Engineer: A phenylalanine on a helix of dephospho-CoA kinase from Planctomycetota marks the site for this 71-residue minibinder.

The target sequence is: MSLAKKIIGITGEKGKGKTSFVHVLIYLLSINGHSALVINFADYIKQVARECFGRDIGSIHGKLSKKDRELLCQIGDALRDIDPNCLANIVERKIQHTNGFIIVGDVRLEREADVLRKHQGIIVSMESENYNRNEDYLREHLTETEISKIQPNFRIINNGTFADLVTEGKKVLSYFYPRKKWKS

The starting binder is: QSSFYPQDLDGDEAAEDAFFRFLFEYYGVDFKDEDFTFEDFLEWLEDFDLNFGITEEEFELLMEYMAEDDD

A model of the two together, with the target as the first chain:
């Protein structure tokens, strides 16, 4: 029996190509006749920003402001301080009510990865060559221990090329459909 | 500009152009806006952590590809 839920969690430090790989997966699924539900833990944080603070964050028509990014960080930290399982529980409930491909694009904690594994999901770790900004280094250093604890099923070295990400995407999707020939 | 000759686009380059067309349509980006520049594109890539290493020449070719409007 094939899995009713095909769950792919994406992890890695900021700036390592998580969003690039998520979009490559969406593209590959789309041109091969599949749809996917994309879930980010940040989606629920953005919902708080919109509903509690009147800040509608997440448009792609322009660059996210520094103020908006700071608000999202503050909300996320507060939610996790009150209940460290808050976001993991929300995502698990969503997974329980969804079939098909599910991409979780911002896995950062072992408890989040464990929720996906509980539902036969796989974890993809995005890594990159030597990309690091000074400010990103300081923030990444503080969170590096949590991400490094997550054991992935796939490790992808992102060198910034589309062709390499497509190759890796096909390998990841072939985990769920070993005999399918994926178009790209 | 037409891109139908195979020697004008190899398979990897054509797929990359189709990928970006898909993304712009997915996000509702107005790629026909005359004010949309390479700097805007790079900011868009950075804001969404899309690290594809596109050069300005490749961006200009992509914009020509996307301006091609077949019904």
């Amino acid at each position: 029996m094939s899995l009713a839920k095909k769950i792919i969690g994406i992890t890695g430090e900021k700036g390592k190509g998580k969003t690039s790989f998520v979009h490559v997966l969406i593209y590959l699924l789309s041109i091969n006749g599949h749809s996917a539900l994309v879930i980010n833990f940040a989606d629920y944080i953005k919902q708080v920003a919109r509903e509690c603070f009147g800040r509608d964050i997440g448009s792609i028509h322009g660059k996210l402001s520094k103020k908006d990014r700071e608000l999202l960080c503050q909300i996320g930290d507060a939610l996790r301080d009150i209940d460290p399982n808050c976001l993991a529980n929300i995502v698990e409930r969503k997974i329980q009510h969804t079939n098909g491909f599910i991409i979780v694009g911002d896995v950062r904690l072992e408890r989040e990865a464990d929720v996906l594994r509980k539902h036969q999901g796989i974890i993809v770790s995005m890594e990159s060559e030597n990309y690091n900004r000074n400010e990103d280094y300081l923030r990444e250093h503080l969170t590096e221990t949590e991400i490094s604890k997550i054991q992935p099923n796939f490790r992808i070295i992102n060198n910034g090329t589309f062709a390499d990400l497509v190759t890796e995407g096909k390998k990841v999707l072939s985990y769920f459909y070993p005999r399918k020939k994926w178009k790209s | 500009q037409s891109s139908f000759y195979p020697q004008d686009l190899d398979g990897d380059e054509a797929a990359e152009d189709a990928f970006f067309r898909f993304l712009f349509e997915y996000y509702g980006v107005d790629f026909k806006d005359e004010d949309f520049t390479f700097e805007d594109f790079l900011e868009w890539l950075e804001d969404f952590d899309l690290n594809f290493g596109i050069t300005e020449e490749e961006f200009e070719l992509l914009m020509e590809y996307m301006a091609e409007d077949d019904d």

Analyst: All structures and binding effects here are computed, not measured. The starting binder has no reliably predicted placement on the target.

Engineer: The first round changes binder tyrosine 27 to valine and aspartate 49 to threonine. Does that damage the interface?

Analyst: Yes, predicted binding suffers, so the starting design stays. Position 27 lies in the first helix and 49 in a loop. Neither design docks convincingly, so contacts cannot explain the difference.

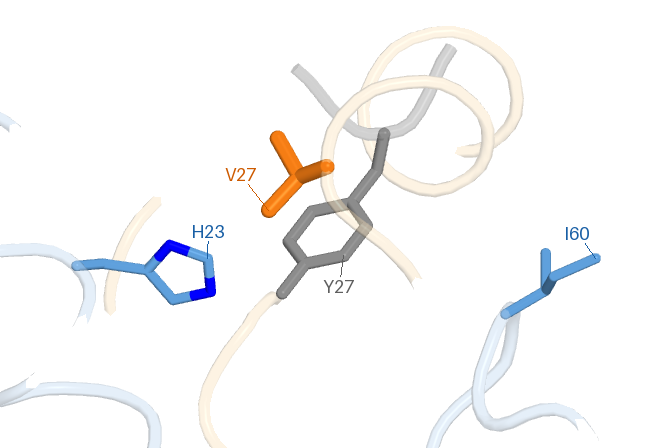
Tyrosine 27 to valine near target His23 and Ile60, with the old side chain gray, the new one orange and target residues blue. Only one of the repeated predictions is pictured each time, with dashes for its possible hydrogen bonds; only those that persist from model to model count as bonds in the text.

Engineer: Does glycine 53 to asparagine retain, exceed or fall short of the starting design's binding?

Analyst: It exceeds it in the prediction, becoming the best design so far. The binder now has a credible placement, with loop residue Asn53 hydrogen bonding to the backbone of target Asn159 and pairing backbone to backbone with Gly160. An amide side chain suits exposed peptide groups, which may help anchor the loop.

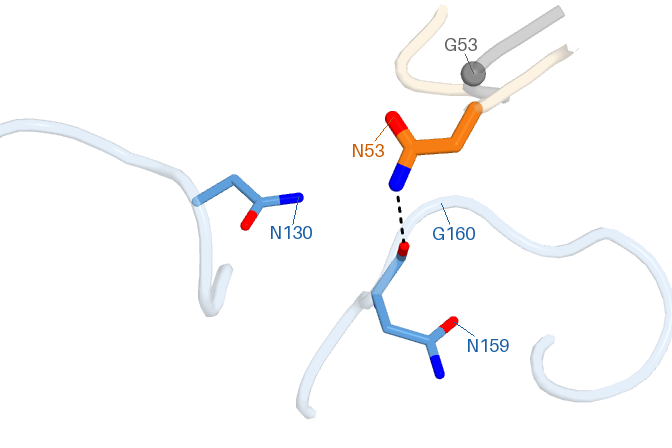
Glycine 53 to asparagine, with target Asn159 and Gly160.

Engineer: What is the expected outcome of phenylalanine 19 to leucine with tyrosine 27 to lysine?

Analyst: Probably greatly diminished binding. On the binder's first helix, Phe19 lies against target His23, Val24, Tyr27 and Phe162, while binder Tyr27 hydrogen bonds to target His23 and touches Ile60. With both rings gone, no dependable placement remains, though their separate effects are unknown.

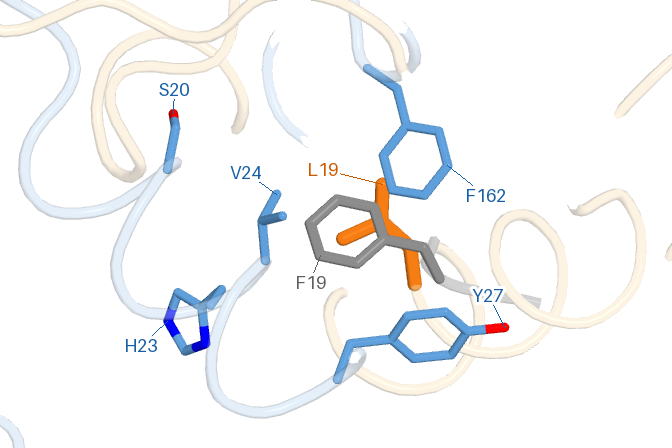
Phenylalanine 19 to leucine, overlaid on the earlier pose, with target His23, Val24, Tyr27 and Phe162.

Engineer: Up, down or flat: how does alanine 15 to methionine affect binding?

Analyst: Down, by prediction. This first-helix alanine touches target Phe162, and methionine also reaches Val166 and Ser184. However, binder Tyr26 loses contact with target His23, so the added reach may shift the helix in this design.

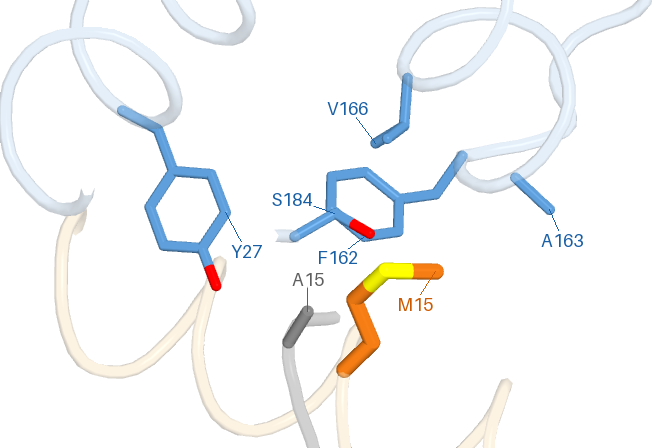
Alanine 15 to methionine, with target Phe162, Val166 and Ser184.

Engineer: Is alanine 15 to tryptophan an upgrade or a downgrade?

Analyst: A large predicted downgrade. Where alanine fits beside target Phe162, the variant has no convincing docking. The rigid double ring may be too bulky there.

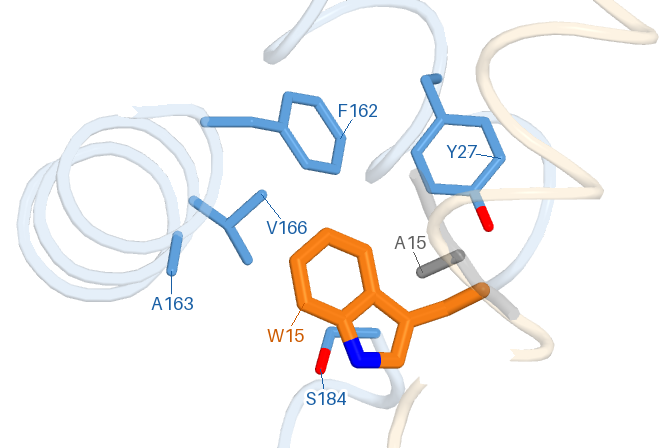
Alanine 15 to tryptophan, with target Tyr27, Phe162 and Val166.

Engineer: Does phenylalanine 52 to isoleucine harm the interface?

Analyst: Yes, modelled binding suffers badly, and the placement becomes uncertain. Phe52 extends from the binder's loop to target Ser20, Phe162 and Leu165. Isoleucine is also hydrophobic, but its shorter, branched shape probably cannot span that surface.

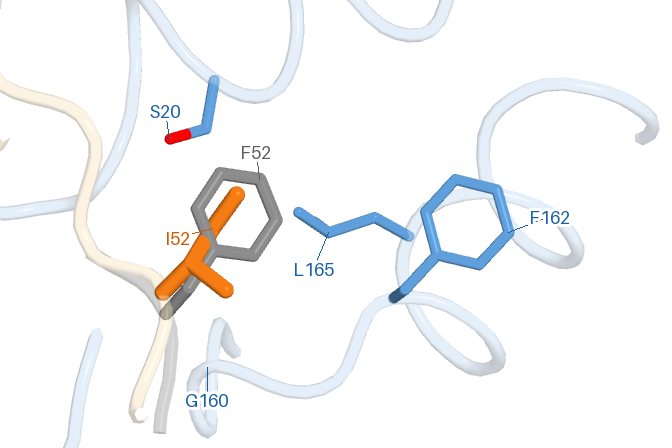
Phenylalanine 52 to isoleucine, with target Ser20, Phe162 and Leu165.

Engineer: How does alanine 18 to aspartate with phenylalanine 19 to methionine compare with the best design so far?

Analyst: It falls far short in predicted binding, with no reliable docking. Binder Ala18 rests against target Tyr27, where aspartate would put a charge beside a ring. Methionine removes the flat face that binder Phe19 offers the same patch. Either could be responsible.

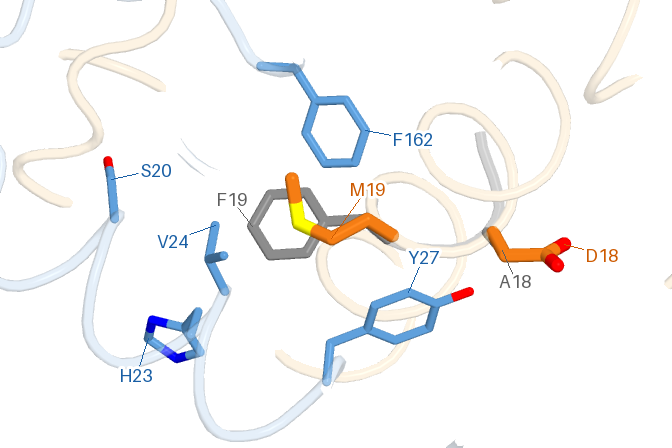
Alanine 18 to aspartate and phenylalanine 19 to methionine, with target His23, Val24, Tyr27 and Phe162.

Engineer: What should I expect from phenylalanine 22 to tryptophan with tyrosine 26 to leucine?

Analyst: Improved binding is predicted, and both first-helix substitutions carry forward. Binder Phe22 touches only target Ile26, whereas Trp22 spreads across His23, Ile26 and Tyr27. Binder Leu26 merely grazes target His23, which Tyr26 leaned on. The broader ring is a plausible source of the gain, but neither substitution is tested alone.

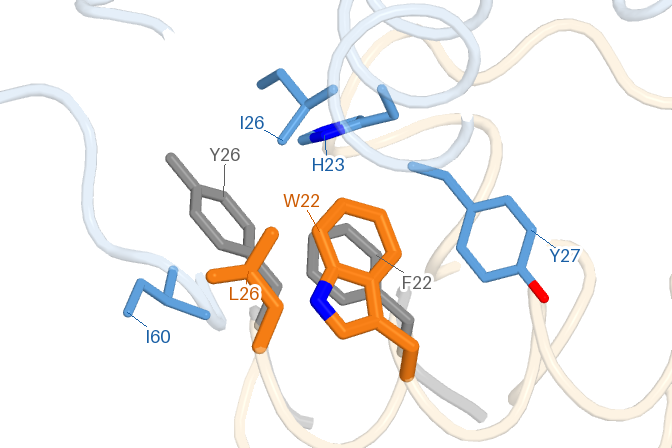
Phenylalanine 22 to tryptophan and tyrosine 26 to leucine, with target His23, Ile26, Tyr27 and Ile60.

Engineer: Does changing asparagine 53 to glycine send binding up or down, or leave it flat?

Analyst: Sharply down, as computed. Glycine keeps the backbone pairing with target Gly160 but loses the packing there and the hydrogen bond to Asn159. This suggests the side chain matters, perhaps also because glycine leaves the loop more flexible.

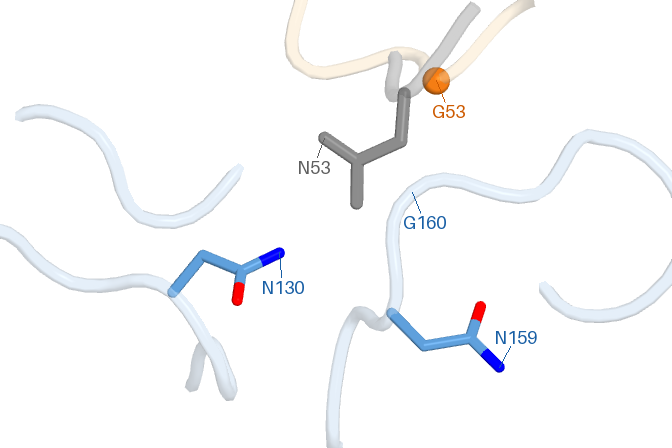
Asparagine 53 to glycine, with target Asn159 and Gly160.

Engineer: Upgrade or downgrade: leucine 23 to phenylalanine with glutamate 46 to isoleucine?

Analyst: A steep downgrade in the prediction, leaving no trustworthy placement. Binder Leu23 sits against target His23, where a ring might crowd the fit. Glu46, in the binder's second helix, has no consistent target contact at this stage, but its replacement could still contribute.

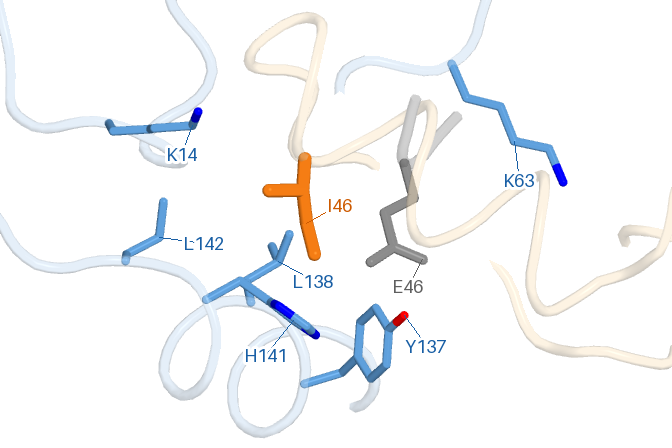
Glutamate 46 to isoleucine, with target Lys14, Lys63 and Tyr137.

Engineer: Would leucine 50 to isoleucine with phenylalanine 52 to valine damage the interface?

Analyst: Yes, binding is expected to suffer greatly, and the docking is unresolved. In the binder's loop, Leu50 meets target Thr19, and Phe52 meets target Ser20, Phe162 and Leu165. The result echoes the earlier loss of that ring, though the change at 50 may add to it.

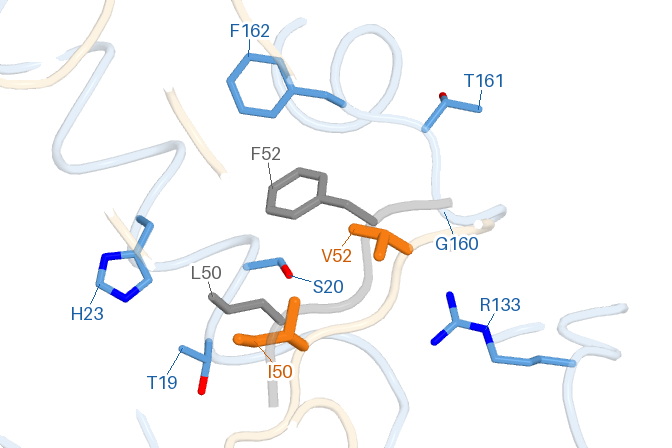
Leucine 50 to isoleucine and phenylalanine 52 to valine, with target Thr19, Ser20 and Phe162.

Engineer: Does phenylalanine 19 to lysine with leucine 26 to asparagine match, exceed or trail the best design so far?

Analyst: It trails far behind in predicted binding, without a credible placement. Binder Leu26 only brushes target His23, so the likelier cause is putting a charge where Phe19 nestles among target His23, Val24, Tyr27 and Phe162. The paired substitutions leave that unproven.

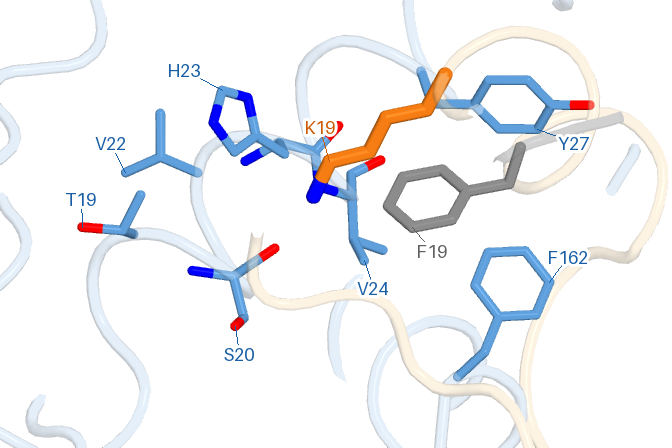
Phenylalanine 19 to lysine, overlaid on the earlier pose, with target His23, Val24, Tyr27 and Phe162.

Engineer: What is expected of alanine 15 to tyrosine with phenylalanine 48 to glutamine?

Analyst: Diminished binding is predicted. Binder Ala15 skims target Tyr27, Phe162 and Ser184; Tyr15 makes a backbone hydrogen bond to that tyrosine and touches Ser184. In the second helix, Phe48 covers target Ile60 and His61, whereas Gln48 scarcely reaches Thr19 and Ile60. Binder Tyr27 gains a backbone hydrogen bond to target His61, but the lost packing may outweigh the new bonds.

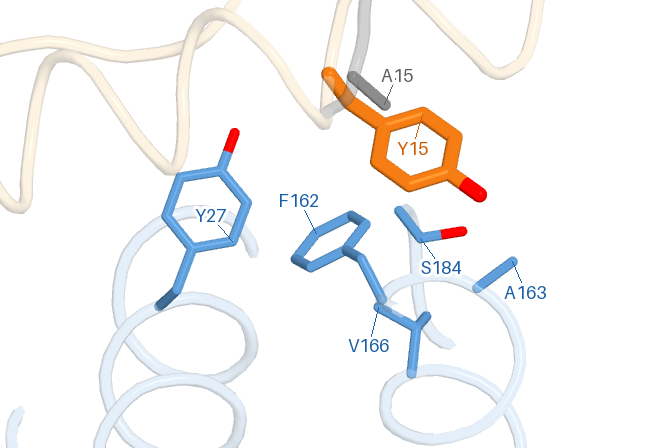
Alanine 15 to tyrosine, with target Tyr27, Phe162 and Ser184.

Engineer: Up, down or flat for glutamate 16 to methionine with aspartate 40 to alanine?

Analyst: Predicted binding goes up, and both are kept. First-helix position 16 touches target Phe162 before and after, and methionine should suit that ring better than a carboxylate does. Second-helix position 40 has no lasting target contact either way. Binder Ala15 settles against target Ser184, while binder Asn53 loses its bond to target Asn159. Neither substitution can be credited alone.

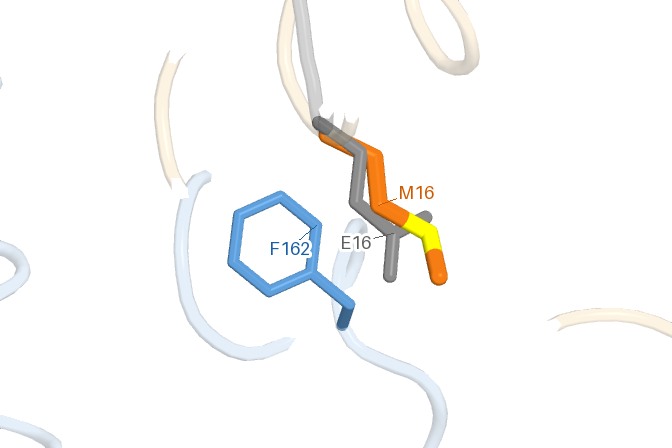
Glutamate 16 to methionine, with target Phe162.

Engineer: Is phenylalanine 20 to methionine with tyrosine 27 to serine an upgrade or a downgrade?

Analyst: A severe predicted downgrade, with no dependable docking. Binder Phe20 rests on target Phe162, and binder Tyr27 both presses against and hydrogen bonds to target His23. Serine is probably too short for that job, and methionine lacks an aromatic face, so either loss could matter.

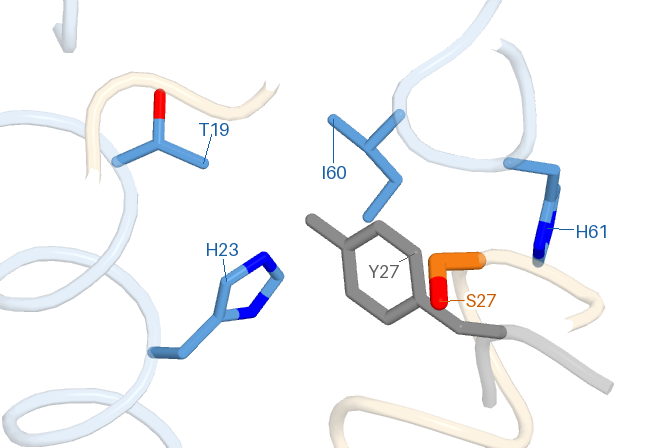
Tyrosine 27 to serine, with target His23, Ile60 and His61.

Engineer: Does alanine 15 to methionine with asparagine 51 to isoleucine damage the interface?

Analyst: No, predicted binding benefits, and both are kept. Binder Ala15 touches target Ser184, and Met15 adds Phe162, Ala163 and Val166. In the binder's loop, Ile51 gives up asparagine's hydrogen bonds to target Gly15 and Asn158, keeps the backbone bond to Ser20, and lies along Gly15, Lys16 and Gly17. Binder Asn53 stops packing against target Gly160. Met15 alone fares worse in the earlier round, so the gain may come from Ile51 or from methionine's changed surroundings.

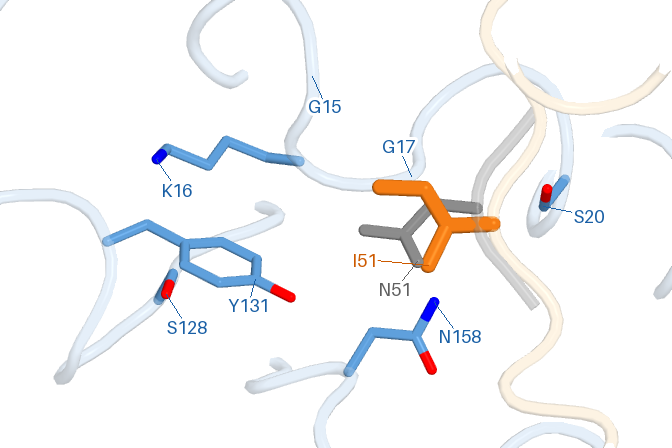
Asparagine 51 to isoleucine, with target Gly15, Lys16, Gly17 and Ser20.

Engineer: Which design is best overall?

Analyst: That one, with a confidently modelled interface and far better predicted binding than the start. It carries Met15, Met16, Trp22, Leu26, Ala40, Ile51 and Asn53.

Its sequence is: QSSFYPQDLDGDEAMMDAFFRWLFELYGVDFKDEDFTFEAFLEWLEDFDLIFNITEEEFELLMEYMAEDDD

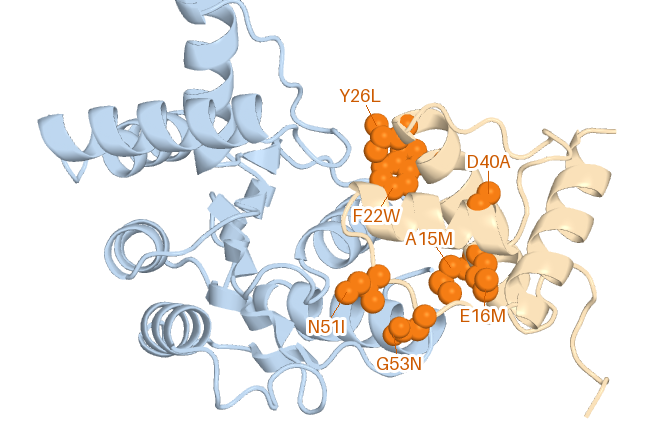
The final complex, with the target pale blue, the binder pale orange and side chains that differ from the start as orange spheres.

Engineer: What does this target want from a binder?

Analyst: The predictions favor a hydrophobic helix face over target His23, Tyr27 and Phe162. On the binder, that means aromatic Phe19, Phe20, Trp22 and Tyr27, with small Ala18, aliphatic Leu23 and flexible Met16, though the evidence for these comes from paired substitutions. Met15 is favored only in the final combination.

Beyond that helix, they favor binder Phe48 against target Ile60 and His61, binder Leu50 and Ile51 along target Gly15 to Ser20, and binder Phe52 bridging target Ser20 and Phe162. Binder Asn53 supplies hydrogen bonds, finally to the backbone of target Asn158 and Gly160, and binder Glu46 forms a salt bridge with target Lys63. Single substitutions support Phe52 and Asn53 most directly.

The predictions argue against replacing the rings at binder positions 19, 20, 27, 48 and 52, putting charges at 18 or 19, forcing tryptophan into 15, or leaving glycine at 53.